# Minibinder substitutions against a Dasania cereblon family protein

The target is a cereblon family protein from Dasania, possibly a single domain of it.

Target sequence: MKTVDEMDFDSLLQGIDDGASPLVFCRCCHTPITSQHEQAIIGNNSHHRFTNPAGVNYHLRCFNNAHGCSITGPASEEYSWFAGYQWQLALCTECGEHLGWYYQYCRSSHSQRFFFGLIADRLMDQLG

Starting binder: MRRLTEAEAREFARQVYRRVKRRLGNFRDSLAFTKAVIEVFEEMMREGYRVRINQVILWRLVRQIARADAAQ

Predicted starting complex, target first:
């Protein structure tokens, strides 16, 4: 995982967000993760509900980008909830909370090449 | 309005940090720190600053500066 000092600044600045867009925060440490402007429709909805093999239920919110996440671990297609996408873990860059998954399409011919599926109850839309 | 260079973004983040530091005695309260960064940014926009920057990126730059300052 890159530190803040090793951040790819040019790449991050290309995804410029509107300063007026409401932020979305890590519930655990209040770090900004993404913004509501980044909300992405994947399939027919920006919200999805899934259950993993262990029986844990997740409500995912989908985003085009989430610059407050660290993407970690090997990419896997195993048990992927989104057909054609491999996933990696997405963690809060500040506190390490597992916030969800980074999804990347296996082939380059897809219009939505990547997105973040983040666990809604681990996020906050307001700081209080 | 043109895209910021890295140097311009870091300089803007330093200006944000100076105002945050004047408002807060310490940065252990993550809620207070994050609120202060957001409030300072909004205040600077109202003063006529014309900076087009992703607020998540801005927060990370300001946090980096705060950590470096605390280490001295």
């Amino acid at each position: 995982m890159k530190t803040v000092d090793e951040m790819d600044f040019d790449s991050l600045l290309q995804g410029i967000d509107d300063g007026a867009s409401p932020l979305v925060f890590c519930r655990c440490c209040h770090t900004p993760i993404t913004s509501q402007h980044e909300q992405a429709i994947i399939g027919n909805n920006s919200h999805h509900r899934f259950t993993n093999p262990a029986g844990v239920n997740y409500h995912l919110r989908c985003f085009n980008n989430a610059h407050g996440c660290s993407i970690t671990g090997p990419a896997s297609e195993e048990y992927s909830w989104f057909a054609g996408y491999q996933w990696q873990l997405a963690l809060c860059t500040e506190c390490g909370e597992h916030l969800g998954w980074y999804y990347q399409y296996c082939r380059s011919s897809h219009s939505q090449r990547f997105f973040f599926g983040l666990i809604a109850d681990r996020l906050m839309d307001q700081l209080g | 309005m043109r895209r910021l260079t890295e140097a311009e973004a870091r300089e803007f983040a330093r200006q944000v940090y100076r105002r945050v530091k004047r408002r807060l005695g310490n940065f252990r309260d993550s809620l207070a720190f994050t609120k202060a960064v957001i409030e300072v940014f909004e205040e600077m926009m109202r003063e006529g600053y014309r900076v087009r920057i992703n607020q998540v990126i801005l927060w990370r730059l300001v946090r980096q500066i705060a950590r470096a300052d605390a280490a001295q």

All structures and all effects of sequence changes described here are computed, not measured.

## Helix 2 and helix 3 contacts

The first design applies E6R+L31P+T34I+Q64R to the starting binder, which serves as the template (the best design so far). Binder E6 touches target F9, L31 rests on target H30 and L127, and Q64 hydrogen-bonds to target D5. Binder T34 packs against target F25, P32 and L127 and hydrogen-bonds to the H30 backbone. Checked in silico, the set looks like a downgrade. R6 gains a salt bridge to target D10, but I34 cannot make the threonine's hydrogen bond, P31 loses target L127 and R64 finds no steady partner. Binder S30 also loses its hydrogen bonds, so weaker anchoring of helix 2 may contribute.

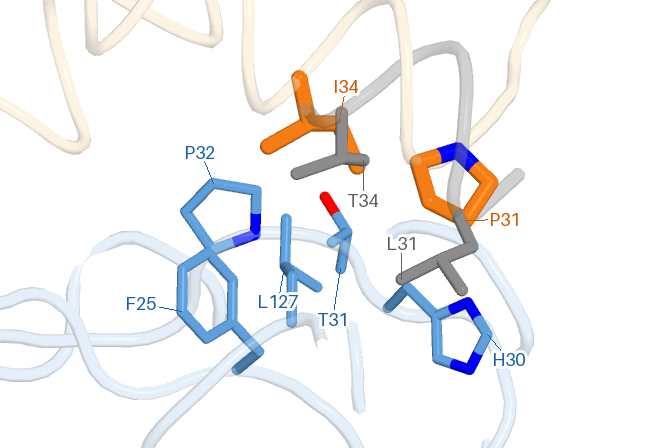
T34I and L31P near target F25, H30, P32 and L127, with old side chains gray, new ones orange and target residues blue. Dashes in these pictures mark polar contacts in a single prediction; the text goes by what most predictions agree on, which may be fewer bonds.

Next is A9Q+L31F+I57R+W59F. In the template, A9 touches target F9, L31 target H30 and L127, I57 target L12 and L13, and W59 target T31, P32 and E94. The result is predicted to bind far more loosely. The pose shifts, Q9 and R57 have no stable contacts, and F59 loses target E94, although F31 adds G128. A charge facing two leucines is a plausible cause.

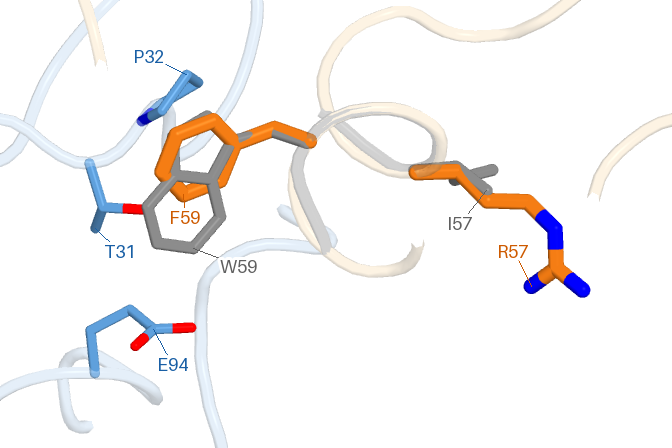
W59F and I57R with target T31, P32 and E94, the old binder overlaid on the new pose.

L31Q+R63E changes the leucine on target H30 and L127 and an arginine that forms a salt bridge with target E94. Its modelled effect is to reduce binding sharply. Q31 keeps both contacts, whereas E63 puts a negative charge beside target E94, making repulsion the likelier explanation.

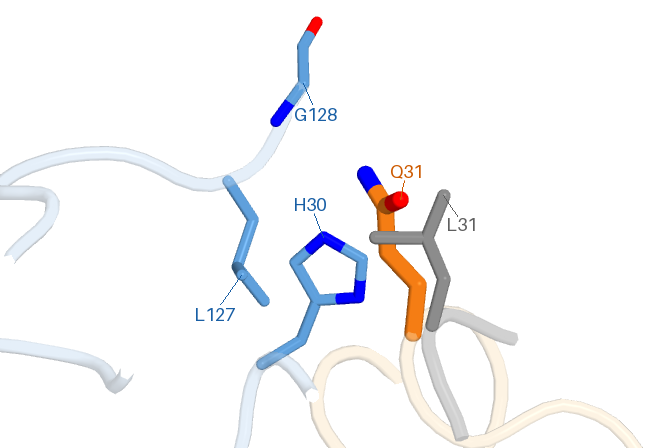
L31Q beside target H30, L127 and G128.

In R3I+S30L+V56Q+Q64M, three of the outgoing residues make hydrogen bonds: R3 to the target backbone at L13 and Q14, S30 to target C29 and H30, and Q64 to target D5. V56 nestles among target P32, I33, T34 and H67. Introduced into the template, the set produces a large predicted loss. I3, L30 and M64 only graze the target. Q56 bonds to the target backbone at T34 and H67 but gives up P32 and I33, apparently too little return for the lost contacts.

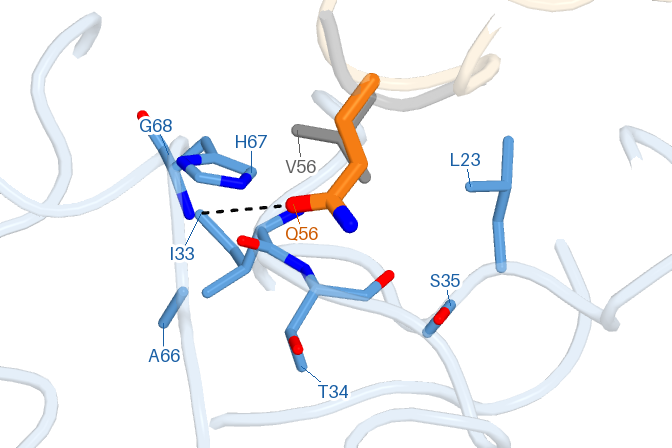
V56Q among target I33, T34, H67 and neighboring residues.

E6K+Q55N+I57V+R60Q replaces E6 on target F9, Q55 on target G19 and L23, I57 on target L12 and L13, and R60, which hydrogen-bonds to the target H67 backbone. Computationally, this looks like a step down. Q60 preserves its bond, but N55 keeps only target L23, and K6 and V57 have no steady contacts. The shorter side chains at 55 and 57 may not reach far enough.

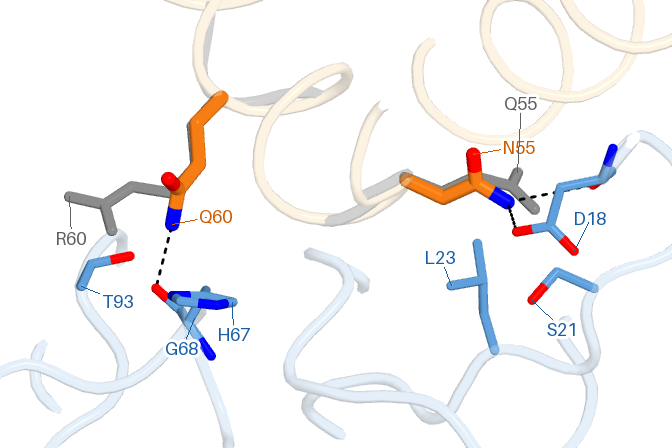
Q55N and R60Q near target L23 and H67, the old binder overlaid on the new pose.

S30V+T34W alters the two helix 2 residues that hydrogen-bond to the target's C29–H30 loop. This binder is expected to be much looser than the template. V30 touches target E94 instead, and W34 lies on target L23, F25 and P32. Both hydroxyl bonds are gone, and the bulky ring may crowd binder I38, which loses target L23.

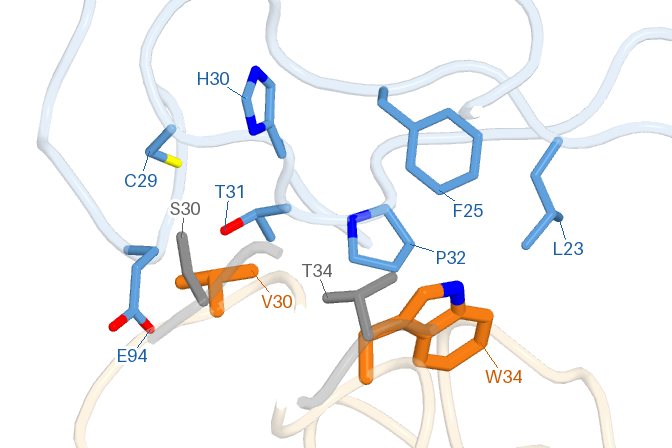
T34W and S30V with target L23, F25, C29, H30, P32 and E94.

L4Y+T34S+V56A+L61M involves L4, which skims target L13, L61 on target F9, and T34 and V56, which both pack on target P32. The variant greatly reduces predicted binding, and no reliable pose emerges. Shrinking two well-packed side chains could be responsible, but there are no contacts to confirm it.

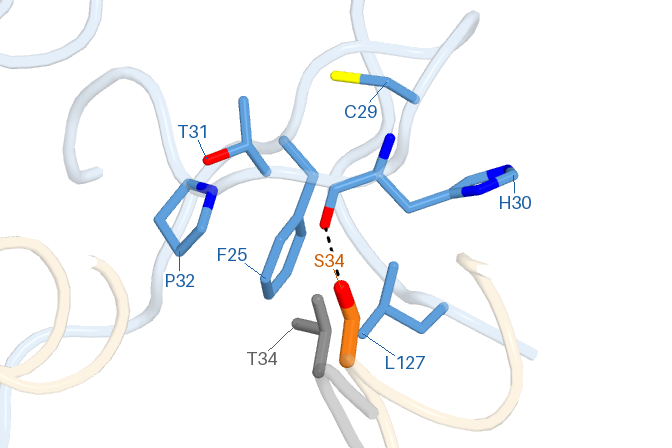
T34S with target F25, H30, P32 and L127.

## The target's N-terminal segment

F41L+N54E changes F41, which only brushes target G19, and N54, which sits against target D17. The pair produces a large computed loss in binding. L41 has no steady contact, and in a shifted pose E54 lies against target H67 and near target E38. Repulsion may matter, as may the packing lost by binder T34 and I38.

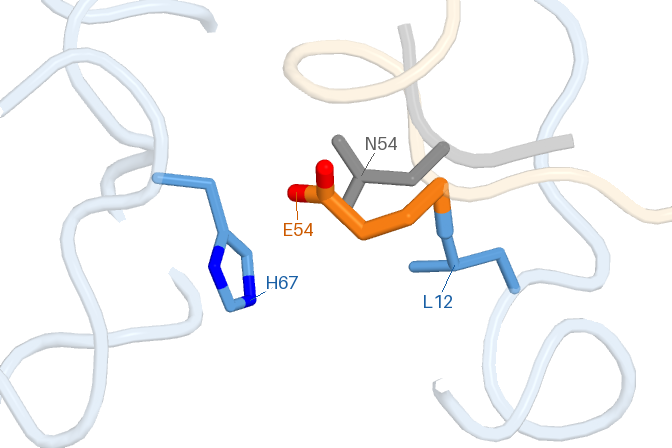
N54E with target L12 and H67, the old binder overlaid on the new pose.

E6R+L31R+Q55L+Q64E revisits E6 on target F9, L31 on target H30 and L127, Q55 on target G19 and L23, and Q64 on target D5. In silico, it looks like a major downgrade. R31, L55 and E64 form hydrogen bonds with target L127, D17 and V4, respectively, while binder A9 and L61 leave target F9. With gains alongside losses, the contacts do not explain the size of the drop.

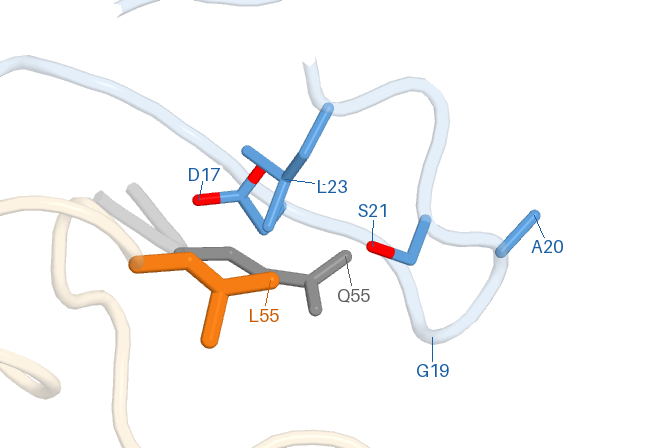
Q55L near target D17, G19 and L23.

R60L+Q64M removes two helix 3 hydrogen bonds, from R60 to the target H67 backbone and from Q64 to target D5. The resulting binder is predicted to be tighter and becomes the template. M64 packs on target V4, while L60 lightly touches target H67 and T93. Nonpolar side chains may suit this face because they cost less to strip of water. Neither substitution can be credited alone, and Q64M also appeared in an earlier, losing set.

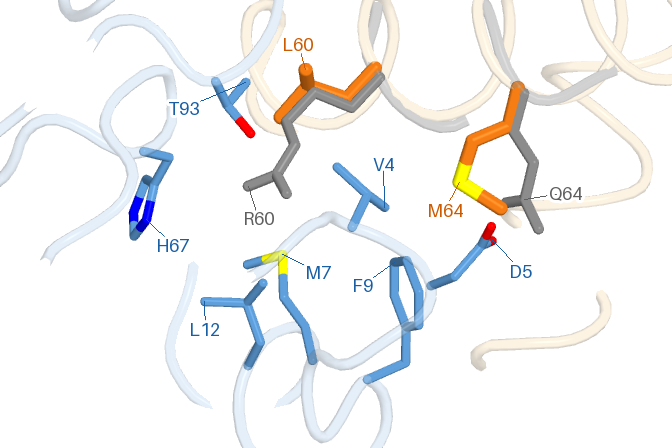
R60L and Q64M near target V4, D5, H67 and T93.

L31Q+K35S+I53V+I57M is made on this new template. Here L31 contacts target H30 and L127, K35 touches target L127 and bonds to the G128 backbone, I53 grazes target D18, and I57 packs on target L12 and H67. The modelled effect is to improve binding, and all four substitutions are carried forward. Q31 holds the leucine's contacts and S35 makes little contact. M57 spreads across target D8, S11, L12 and H67, V53 meets target L12, and binder N54 gains a backbone-to-backbone bond with it. A closer fit around L12 probably helps. The tolerance of Q31 also supports blaming R63E for the earlier loss.

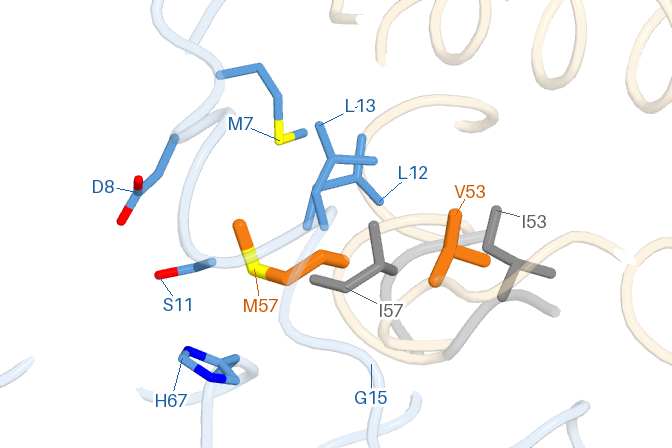
I57M and I53V near target D8, S11, L12 and H67.

M57V+L60R replaces that broadly packed methionine and a leucine in glancing contact with target M7, H67, T93 and E94. Introduced into the template, it produces a steep predicted loss. R60 regains its bond to target H67, but V57 touches only H67, and binder V53 loses target L12. The restored bond seems a poor substitute for that packing.

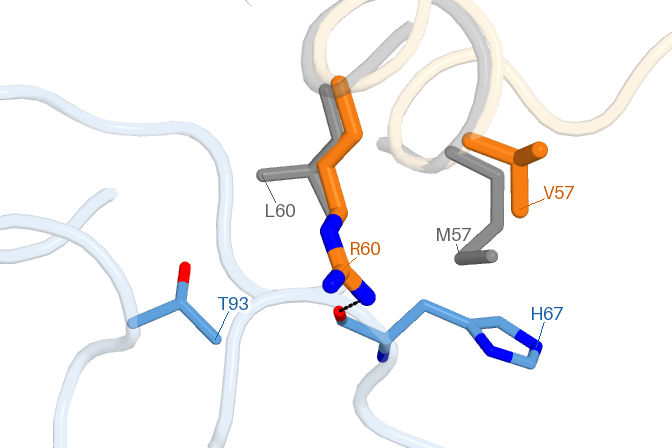
M57V and L60R with target H67 and T93, the old binder overlaid on the new pose.

## Contacts around target L127 and L12

Q31N+S35L changes Q31, on target H30 and L127, and S35, at the fringe of L127. By computation, it looks like a large downgrade. L35 now packs on target L127, while the shorter N31 reaches only H30. Position 31 may need the extra length, though so small a change in contacts hardly explains the drop.

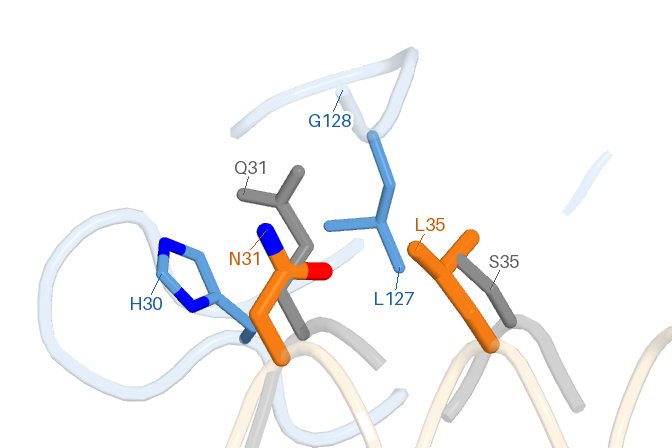
Q31N and S35L beside target H30, L127 and G128.

R3G+M57Q takes away R3, which lies on target L13, and M57, which spans target D8, S11, L12 and H67. This design is a looser predicted binder than the template. G3 hardly meets the target, and Q57 keeps its neighbors except D8. Glutamine is about as long as methionine, but its polar tip may suit target L12 less well.

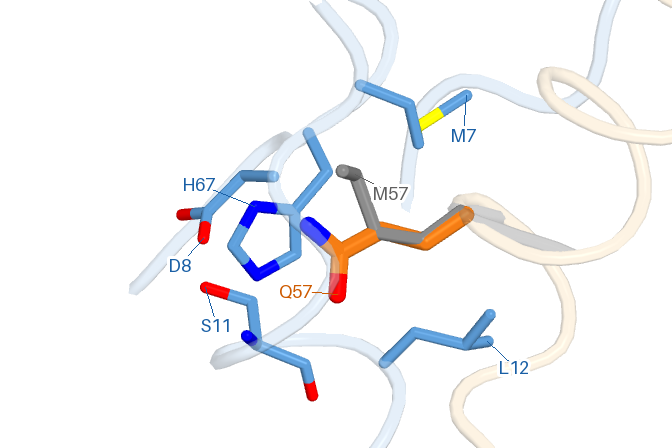
M57Q with target D8, S11, L12 and H67.

I38V+V51M+V53I+L60T affects I38 on target L23 and F25, V53 on target L12, the lightly engaged L60, and V51, which has no stable target contact. The variant is expected to reduce binding severely, and its placement is uncertain. Trimming I38 might loosen a hydrophobic contact, but the cause remains unresolved.

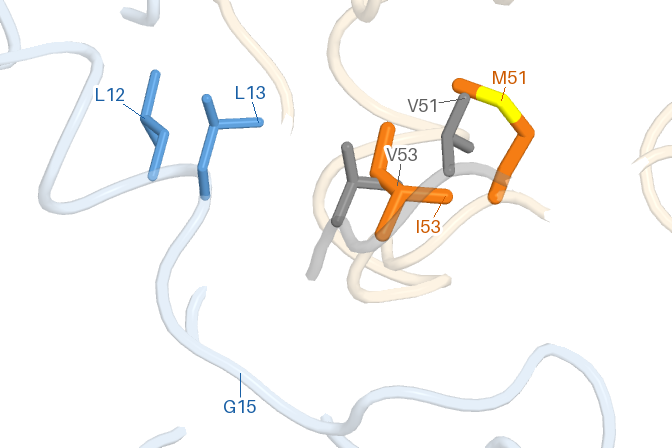
V53I and V51M near target L12, L13 and G15.

S30Q+T34A+R52W+V53S replaces the two hydroxyl residues bonded to the target's C29–H30 loop, along with R52, bonded to the target G15 backbone, and V53 on target L12. It produces a large predicted loss, with no dependable pose. Disturbing two separate patches at once is a plausible reason.

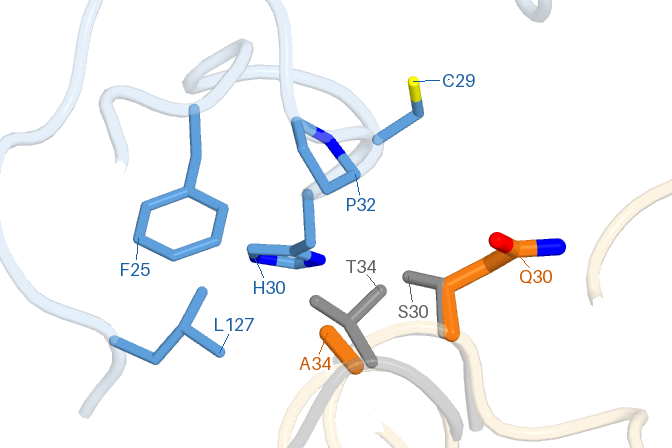
T34A and S30Q near target F25, C29, H30 and P32, the variant overlaid on the earlier design's pose.

L4V+Q31L+V53L+Q55T changes L4 at the edge of target L13, Q31 on target H30 and L127, V53 on target L12 and Q55 on target L23. Checked in silico, it looks like a downgrade. All those contacts persist, V4 settles on target L13 and L31 adds target G128, so the contacts offer no explanation.

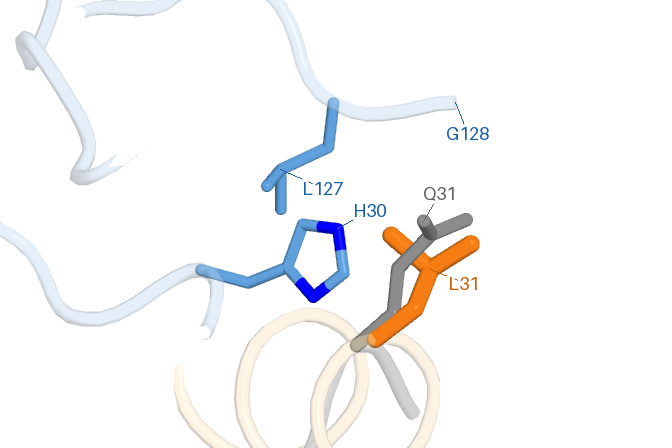
Q31L beside target H30, L127 and G128.

T34S+I65G shortens T34, which packs on target F25, P32 and L127 and bonds to H30, and I65, which just reaches target V4. The binder is predicted to be far looser and cannot be placed with confidence. Serine keeps the hydroxyl but lacks the methyl group, and glycine may destabilize helix 3. Either could be responsible.

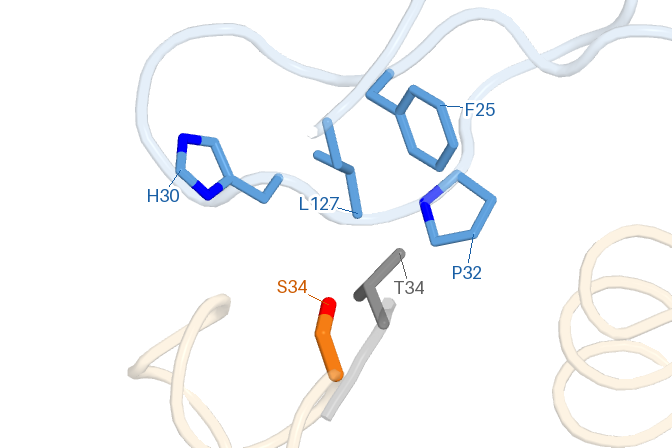
T34S with target F25, H30, P32 and L127.

## What the predictions favor

The best design carries L31Q+K35S+I53V+I57M+R60L+Q64M. It is predicted to bind far better than the starting binder, with a confidently modelled interface.

Final binder: MRRLTEAEAREFARQVYRRVKRRLGNFRDSQAFTSAVIEVFEEMMREGYRVRVNQVMLWLLVRMIARADAAQ

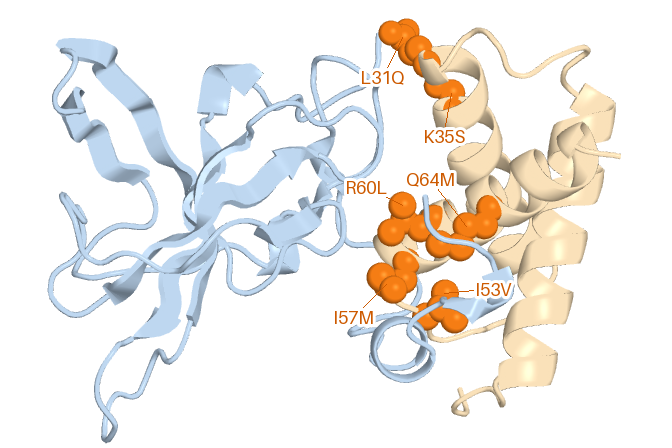
The final complex, with the target pale blue, the binder pale orange and side chains that differ from the start as orange spheres.

Because substitutions were always combined, preferences at single positions are inferences. On helix 2, the predictions favor small hydroxyl residues, S30 and T34, bonded to the target's C29–H30 loop, with threonine also packing on target F25, P32 and L127. Every design that replaces either fares worse. Binder I38 covers target L23 and F25, and position 31 suits a side chain, such as glutamine, long enough to span target H30 and L127.

Along helix 3 and the preceding loop, they favor nonpolar packing: V56 and W59 around target P32, V53 and M57 on target L12, and L61 and M64 on target V4 and M7, with leucine at 60. Binder R63 and R67 supply positive charge opposite target E94.

The changes to avoid are acidic residues at 54 or 63, short or polar side chains at 57, smaller or much bulkier residues at 34, and giving up packing for an extra hydrogen bond.